# Substitutions in a nanobody against a YrhB domain protein

The target is a YrhB domain-containing protein from Chromobacterium violaceum; the sequence used may be a single domain of it.

Target sequence: MKVEDALVMARDYIAKNIPPSSNGGRFVIVLDGIAEEDDGWFFPYQTEKFLETKDLQFSVVGNWPVFVSKDGRIGLRRFGAPFSPKLEE

The binder is a nanobody (VHH), which starts as: QVQLVESGGGLVQSGDSLRLSCTASGRISSYSVVGWYRQAPGKRRELVADIIGEDGTNYADSVKGRFTISRDNTKDTVYLQMNSLKPEDTAVYYCNAKDLRRRRSYWGKGTQVTVSS

Predicted starting complex, target first:
């Protein structure tokens, strides 16, 4: 799997699974924050309005990045934690 | 390394359309993500639209339904069709090409778009 394919998957995952913030709008992947591990990629995301304004009232904290494994599994994964393919409901 | 040259900016009135072009000096298809950002006075540079591969388009909420990104790989060119322009669309518009594997990003010099009411 290529990182471009993983990015398409990660954007789709966010659109389907992570509802927009009530005051910050939809969530957008921070492209400059994409990190590669041996087994996949982390895709951090933040509200569109925070990225536009840097006004902290629109930011979210504690959200785990989307992780896409090189074998095609996807879910939320805390950096430094073991990957689990389960989606948290 | 790629050079990106934007064109098509200008001064227009609210409700008008413009089409921006970004021509790359190399193969635009070799980059992971290509797209458009904008920066208004006193604001940060923000994403307007980008495209991954052939059809992975993504738009800022503020431009959805009004702007369309497209690419022509035979001309190594990325377009931004901007319809129903508003004064808040006034900004310098920048073309960007990212190589995610090499973690490199290339920027054009920008083209000014000014929308008067």
């Amino acid at each position: 799997m290529k990182v471009e394919d993983a990015l398409v998957m990660a954007r789709d995952y966010i659109a389907k699974n992570i509802p927009p913030s009530s005051n910050g709008g939809r969530f957008v992947i921070v492209l400059d924050g994409i990190a590669e591990e041996d087994d996949g990629w982390f895709f951090p995301y933040q509200t569109e309005k925070f990225l536009e304004t840097k006004d902290l009232q629109f930011s979210v904290v504690g959200n785990w990045p989307v992780f896409v494994s090189k074998d095609g599994r996807i879910g939320l994964r805390r950096f430094g934690a073991p990957f689990s393919p389960k989606l948290e409901e | 390394q790629v050079q990106l040259v934007e064109s098509g900016g200008g001064l227009v009135q609210s409700g008008d359309s413009l089409r921006l072009s970004c021509t790359a000096s190399g193969r635009i298809s070799s980059y992971s993500v290509v797209g458009w950002y904008r920066q208004a006075p006193g604001k940060r540079r923000e994403l307007v639209a980008d495209i991954i591969g052939e059809d992975g388009t993504n738009y800022a909420d503020s431009v959805k339904g009004r702007f369309t990104i497209s690419r022509d790989n035979t001309k190594d060119t990325v377009y931004l069709q901007m319809n129903s322009l508003k004064p808040e669309d006034t900004a310098v518009y920048y073309c960007n090409a990212k190589d995610l594997r090499r973690r490199r990003s290339y920027w054009g010099k920008g083209t000014q778009v000014t929308v008067s009411s």

The site spans helices, strands and loops. It mixes nonpolar target residues (V3, L7, V8, V28, L31, I34) with acidic ones (E4, D5, D32, E48, E52) and basic ones (R11, R26, K54). Numbering runs sequentially along each chain and follows no antibody scheme.

All structures and outcomes here are computed predictions, not measurements. Each variant is made from the best design so far and compared with it.

## I52T

Q: Binder I52, in CDR2, lies against target E4, L7, V8 and R11. What verdict would you give I52T for binding?

A: Neutral; predicted binding is flat, and the substitution is not kept. Threonine reaches only V8, and binder E54 comes near the like-charged target D5. Isoleucine's broader contact seems dispensable.

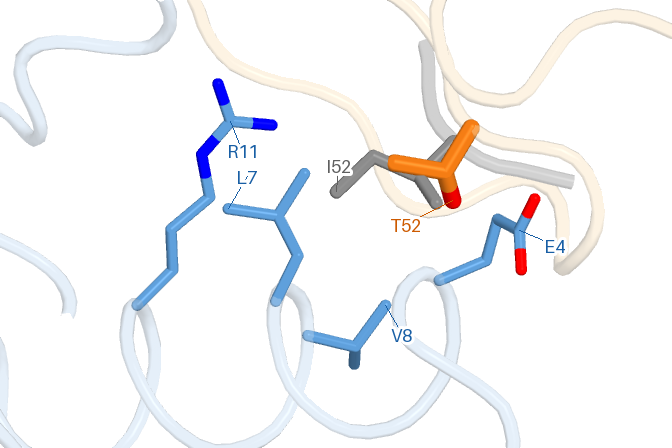
I52T beside target E4, L7, V8 and R11, with the old side chain gray, the new one orange and target residues blue. Each close-up shows one of several predicted models, with close polar atoms joined by dashes; some don't hold up in repeat predictions, and the text doesn't count them.

## L100I/R101W

Q: In CDR3, binder L100 rests on target V3 and I34, while R101 lies against target K2 and forms a salt bridge with E4. Is L100I/R101W predicted to bind more strongly?

A: No, it appears to bind more weakly and is dropped. The model cannot place it reliably. Isoleucine's different branching or tryptophan's bulk may fit poorly, but the two cannot be separated.

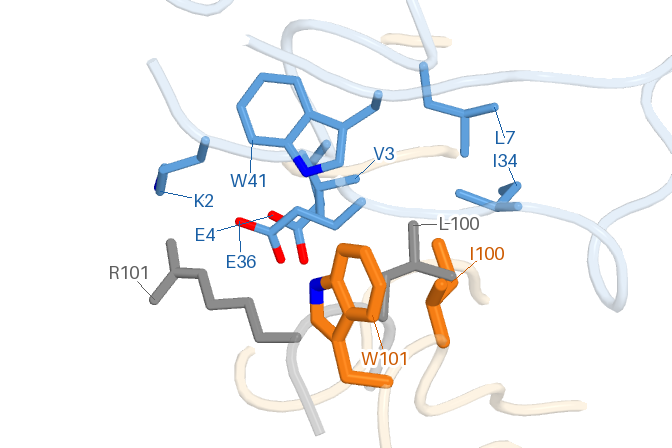
L100I/R101W with target K2, V3, E4, L7 and I34.

## N58F

Q: Binder N58, in CDR2, touches target R11 and hydrogen bonds to R26. True or false: N58F would favor binding in the model.

A: True, and N58F is carried forward. Phenylalanine gives up the hydrogen bond but lies against R11, R26 and V28. A flat nonpolar ring probably suits the valine and the arginines' hydrocarbon stems.

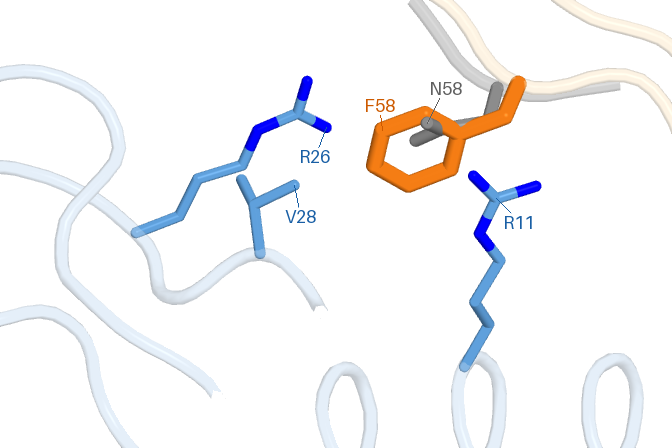
N58F with target R11, R26 and V28.

## I52T/G56S

Q: Binder I52 still meets target E4, L7, V8 and R11, and G56, also in CDR2, has no consistent contact. If we introduced I52T/G56S, should we expect improvement?

A: Yes, improvement is expected, and both substitutions are kept. S56 settles against V8, T52 only grazes it, and binder S32 loses its hydrogen bond to target E4. The earlier neutral I52T hints that serine's new contact helps, but that test preceded N58F, and G56S is never tried alone.

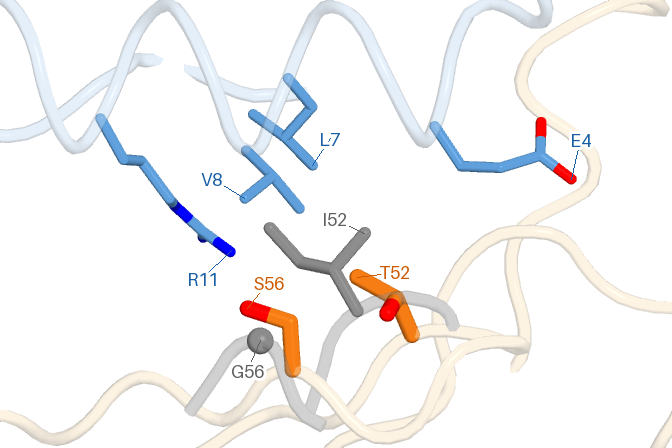
I52T/G56S with target E4, L7, V8 and R11.

## S105N

Q: Binder S105, in CDR3, makes no lasting contact with the target. What is your verdict on S105N?

A: Neutral; computed binding holds level, so S105 stays. Asparagine adds a hydrogen bond to target D32, which may do little more than replace a bond to water.

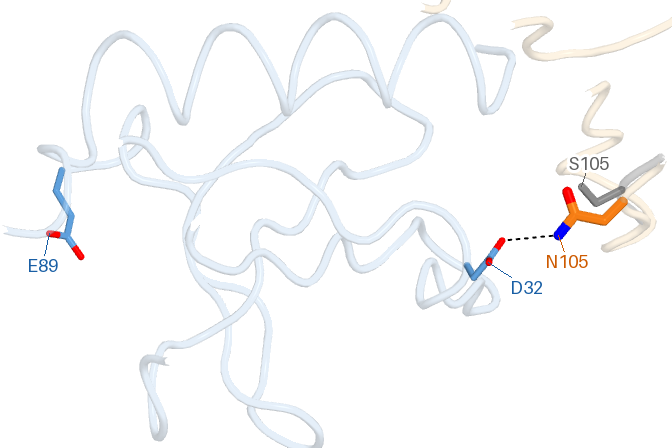
S105N with target D32 and E89.

## R104L

Q: Binder R104, in CDR3, also has no regular partner on the target. Is R104L predicted to bind more strongly?

A: No, it appears comparable and is set aside. Leucine finds no partner either, which probably explains why trading charge for a nonpolar side chain matters so little.

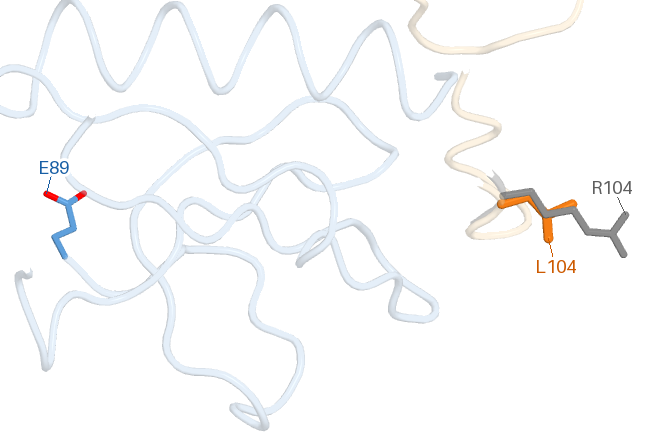
R104L with target E89.

## R103K

Q: Binder R103, in CDR3, only brushes target I34. True or false: R103K would favor binding.

A: False; predicted binding is essentially unaffected, and R103 remains. Lysine keeps the positive charge and lightly touches I34 and A35, contacts that seem too marginal to matter.

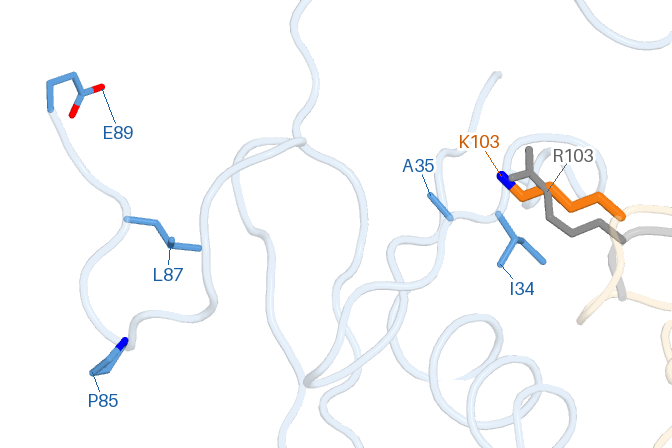
R103K with target I34, A35 and nearby residues.

## S56P/F58Y

Q: Binder S56 sits against target V8, and F58 against R11, R26 and V28. Should we expect S56P/F58Y to improve the binder?

A: No, expect a steep decline; the pair is discarded. Proline loses V8. Tyrosine keeps V28 and hydrogen bonds to target E48 but leaves both arginines, while binder S32 regains its hydrogen bond to E4. Proline may distort CDR2, or the hydroxyl may pull the ring out of place. Either way, the added hydrogen bonds do not compensate.

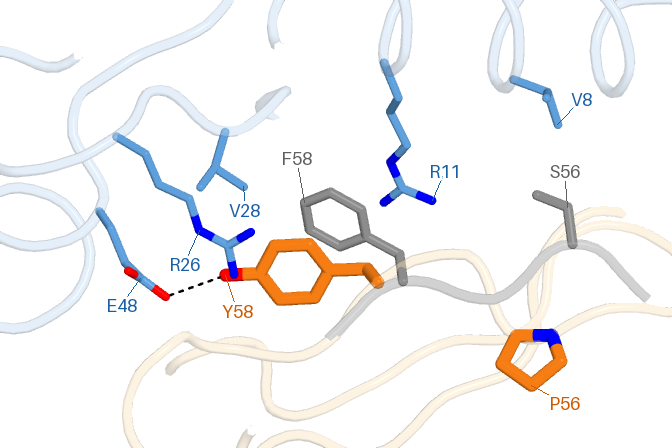
S56P/F58Y with target V8, R11, R26, V28 and E48.

## K98S

Q: Binder K98, in CDR3, lies along target L31 and forms a salt bridge with D32. How would you judge K98S?

A: Strongly unfavorable; predicted binding falls sharply, so K98 stays. Serine holds neither contact. Lysine likely does two jobs, with its hydrocarbon stem covering the leucine and its charged tip pairing with the aspartate.

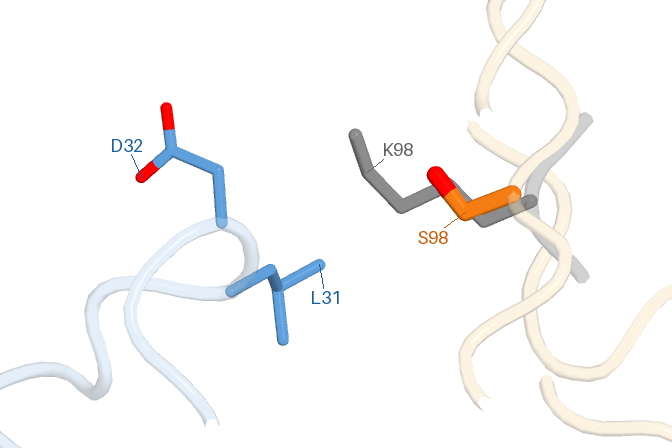
K98S with target L31 and D32.

## L100E

Q: Binder L100 nestles against target V3 and I34. Is the L100E variant predicted to bind more strongly?

A: No, it appears to bind far more weakly and is rejected. No dependable arrangement of the complex emerges. Burying a carboxylate on this nonpolar patch, near acidic target E4, is probably costly.

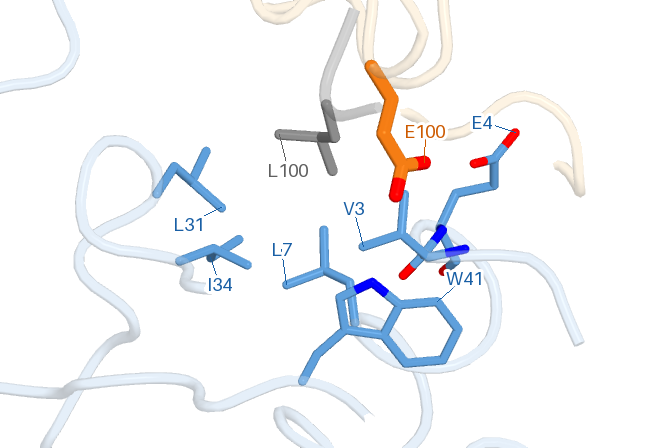
L100E laid onto the earlier design's pose, with target V3, E4, L7, L31, I34 and W41.

## F58R

Q: The ring of binder F58 contacts target R11, R26 and V28. True or false: F58R would favor binding.

A: False; it is predicted to disfavor binding heavily, and F58 stays. The variant's placement is uncertain. A plausible cause is the loss of the nonpolar ring together with a new positive charge beside two target arginines.

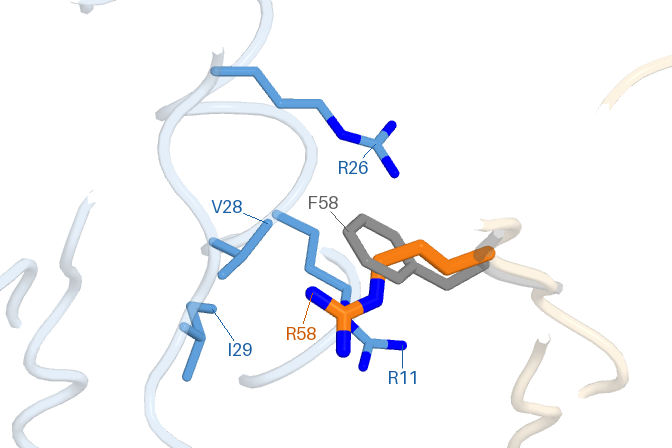
F58R with target R11, R26, V28 and I29.

## R101E

Q: In the best design so far, binder R101 no longer pairs with target E4 and just grazes V3. If we introduced R101E, should we expect improvement?

A: Yes, improvement is expected, and R101E is carried forward. Glutamate also just grazes V3, while binder T52 gains contact with target E4. The contacts at 101 do not explain the gain, though a small shift of the binder may contribute.

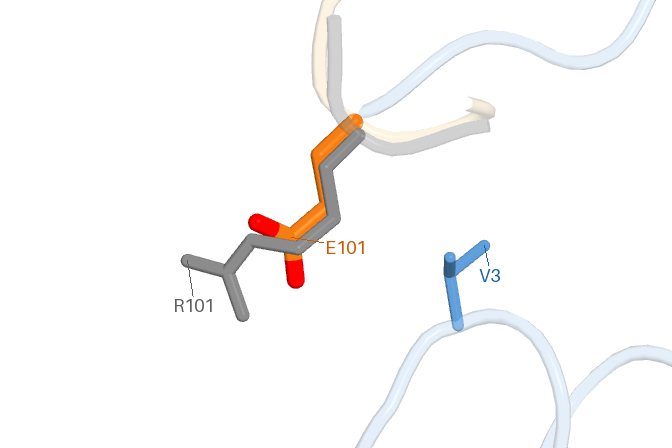
R101E with target V3.

## S32N/V33T

Q: Binder S32, in CDR1, rests against target E4, and neighboring V33 lightly touches L7. What verdict would you give S32N/V33T?

A: Strongly unfavorable; modelled binding drops a long way, and neither is kept. The nanobody docks differently, with N32 skimming target V28, I29 and L31, and T33 hydrogen bonding to E48. The larger residue at 32 or the polar one at 33 may unsettle the original fit.

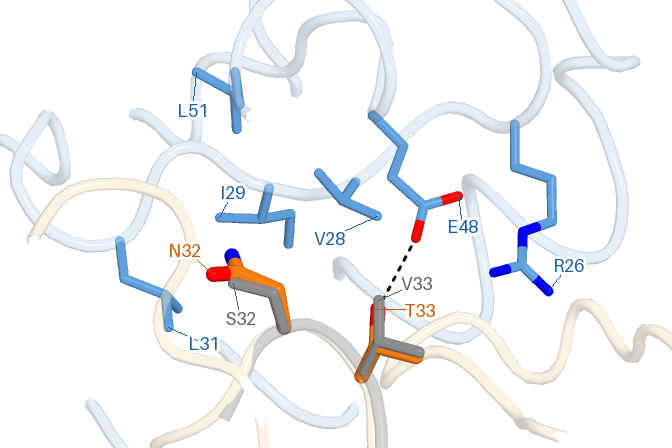
S32N/V33T with the old binder laid onto the new pose, showing target V28, I29, L31, E48 and nearby residues.

## S56Y

Q: Binder S56 touches target V8. Is the S56Y variant predicted to bind more strongly?

A: No, it appears comparable, so serine stays. Tyrosine contacts the same valine and adds no other partner. There seems to be room for bulk here, but no reward for it.

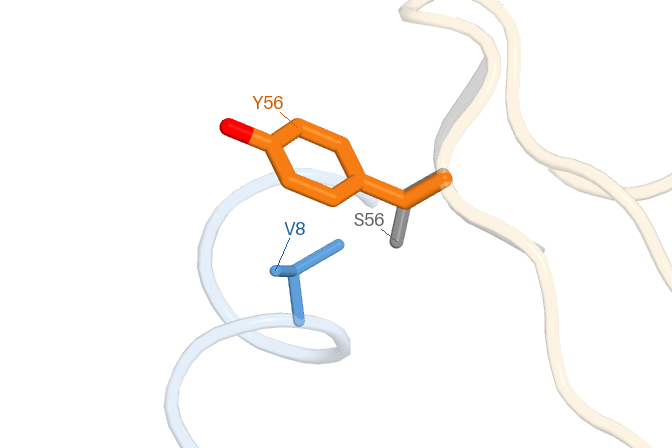
S56Y with target V8.

## S32V/V33I

Q: Binder S32 meets target E4, and V33 has slight contact with L7. True or false: S32V/V33I would favor binding.

A: False; the prediction is much weaker binding, and the pair is dropped. V32 still meets E4, and I33 reaches L7 and L31. However, binder S56 loses target V8, and binder E54 makes a backbone hydrogen bond to target E4 that comes with like charges close together. The extra bulk in CDR1 may displace CDR2, though neither substitution can be singled out.

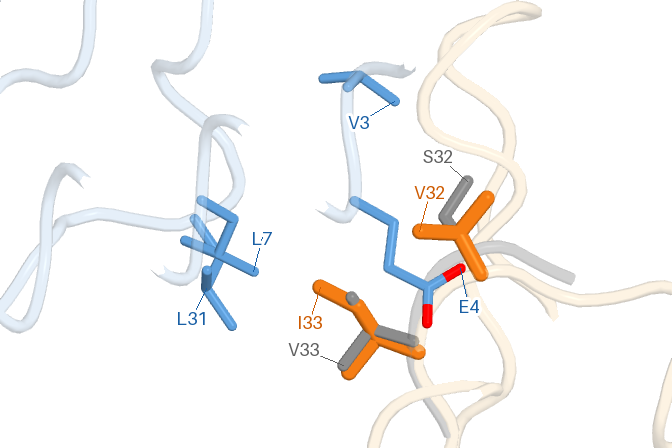
S32V/V33I with target V3, E4, L7 and L31.

## D50T/F58L

Q: In CDR2, binder D50 forms a salt bridge with target R11, and F58 now lies on R11 and V28. If we introduced D50T/F58L, should we expect improvement?

A: No, expect a large decline; both original residues stay. The model finds no convincing fit. R11 would lose its charge partner and its neighboring ring at once, and either loss could be responsible.

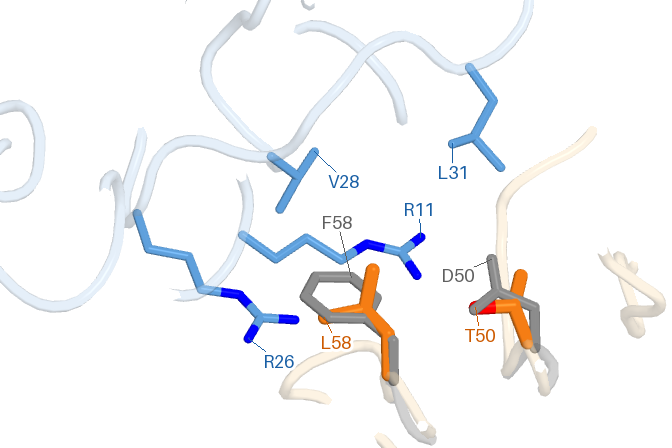
D50T/F58L laid onto the earlier design's pose, with target R11, R26, V28 and L31.

## E101D

Q: Binder E101 makes only glancing contact with target V3. What is your verdict on E101D?

A: Neutral; predicted binding is flat, and E101 remains. Aspartate sits near the like-charged target E36 with no evident penalty, suggesting that either acid serves at this lightly engaged position.

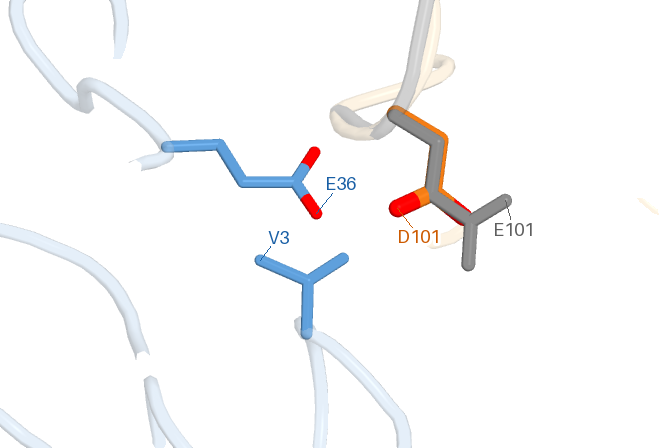
E101D with target V3 and E36.

## V33Y

Q: Binder V33 just brushes target L7. Is the V33Y variant predicted to bind more strongly?

A: No, it appears to bind far more weakly and is not kept. The complex cannot be modelled with confidence. Tyrosine is probably too large for this spot, so a light contact need not mean spare room.

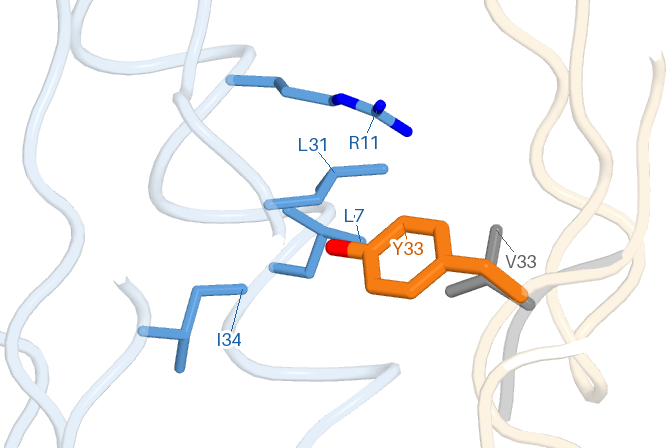
V33Y laid onto the earlier design's pose, with target L7, R11, L31 and I34.

## The resulting design

The best design overall carries I52T/G56S/N58F/R101E. It is predicted to bind far better than the starting nanobody, and its interface is modelled with confidence.

Final sequence: QVQLVESGGGLVQSGDSLRLSCTASGRISSYSVVGWYRQAPGKRRELVADITGEDSTFYADSVKGRFTISRDNTKDTVYLQMNSLKPEDTAVYYCNAKDLERRRSYWGKGTQVTVSS

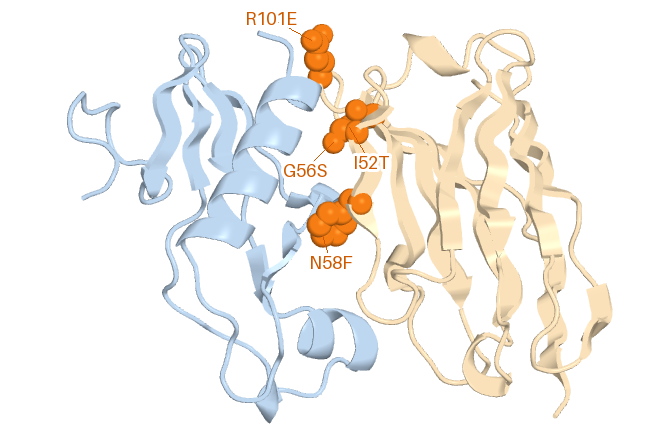
The whole final complex, with the target pale blue, the binder pale orange and the side chains that differ from the start as orange spheres.

## What this target wants from a binder

The predictions favor three anchors, each supported by single substitutions. Binder position 58 suits phenylalanine, against target R11 and V28. Position 98 suits a long, positive side chain that covers target L31 and pairs with D32. Position 100 suits a nonpolar leucine on target V3 and I34.

The salt bridge from binder D50 to target R11 looks worth keeping, although D50 is only changed alongside F58. Binder Y59 and D61 also hold target R26, and binder R44 and E46 touch target K54 and E52, but these positions are untested.

Around the anchors, the models favor T52 with S56 near target E4 and V8, with tyrosine tolerated at 56. They prefer an acid to arginine at 101, for unclear reasons. The substitutions tried at 103, 104 and 105 make little difference.

The predictions argue against arginine at 58, an acid at 100, serine at 98 and the S56P/F58Y pair. They also favor leaving S32 and V33 small and unchanged, since every variant there fares far worse. An extra hydrogen bond or nonpolar contact is no assurance of better predicted binding, especially when it disturbs the existing fit.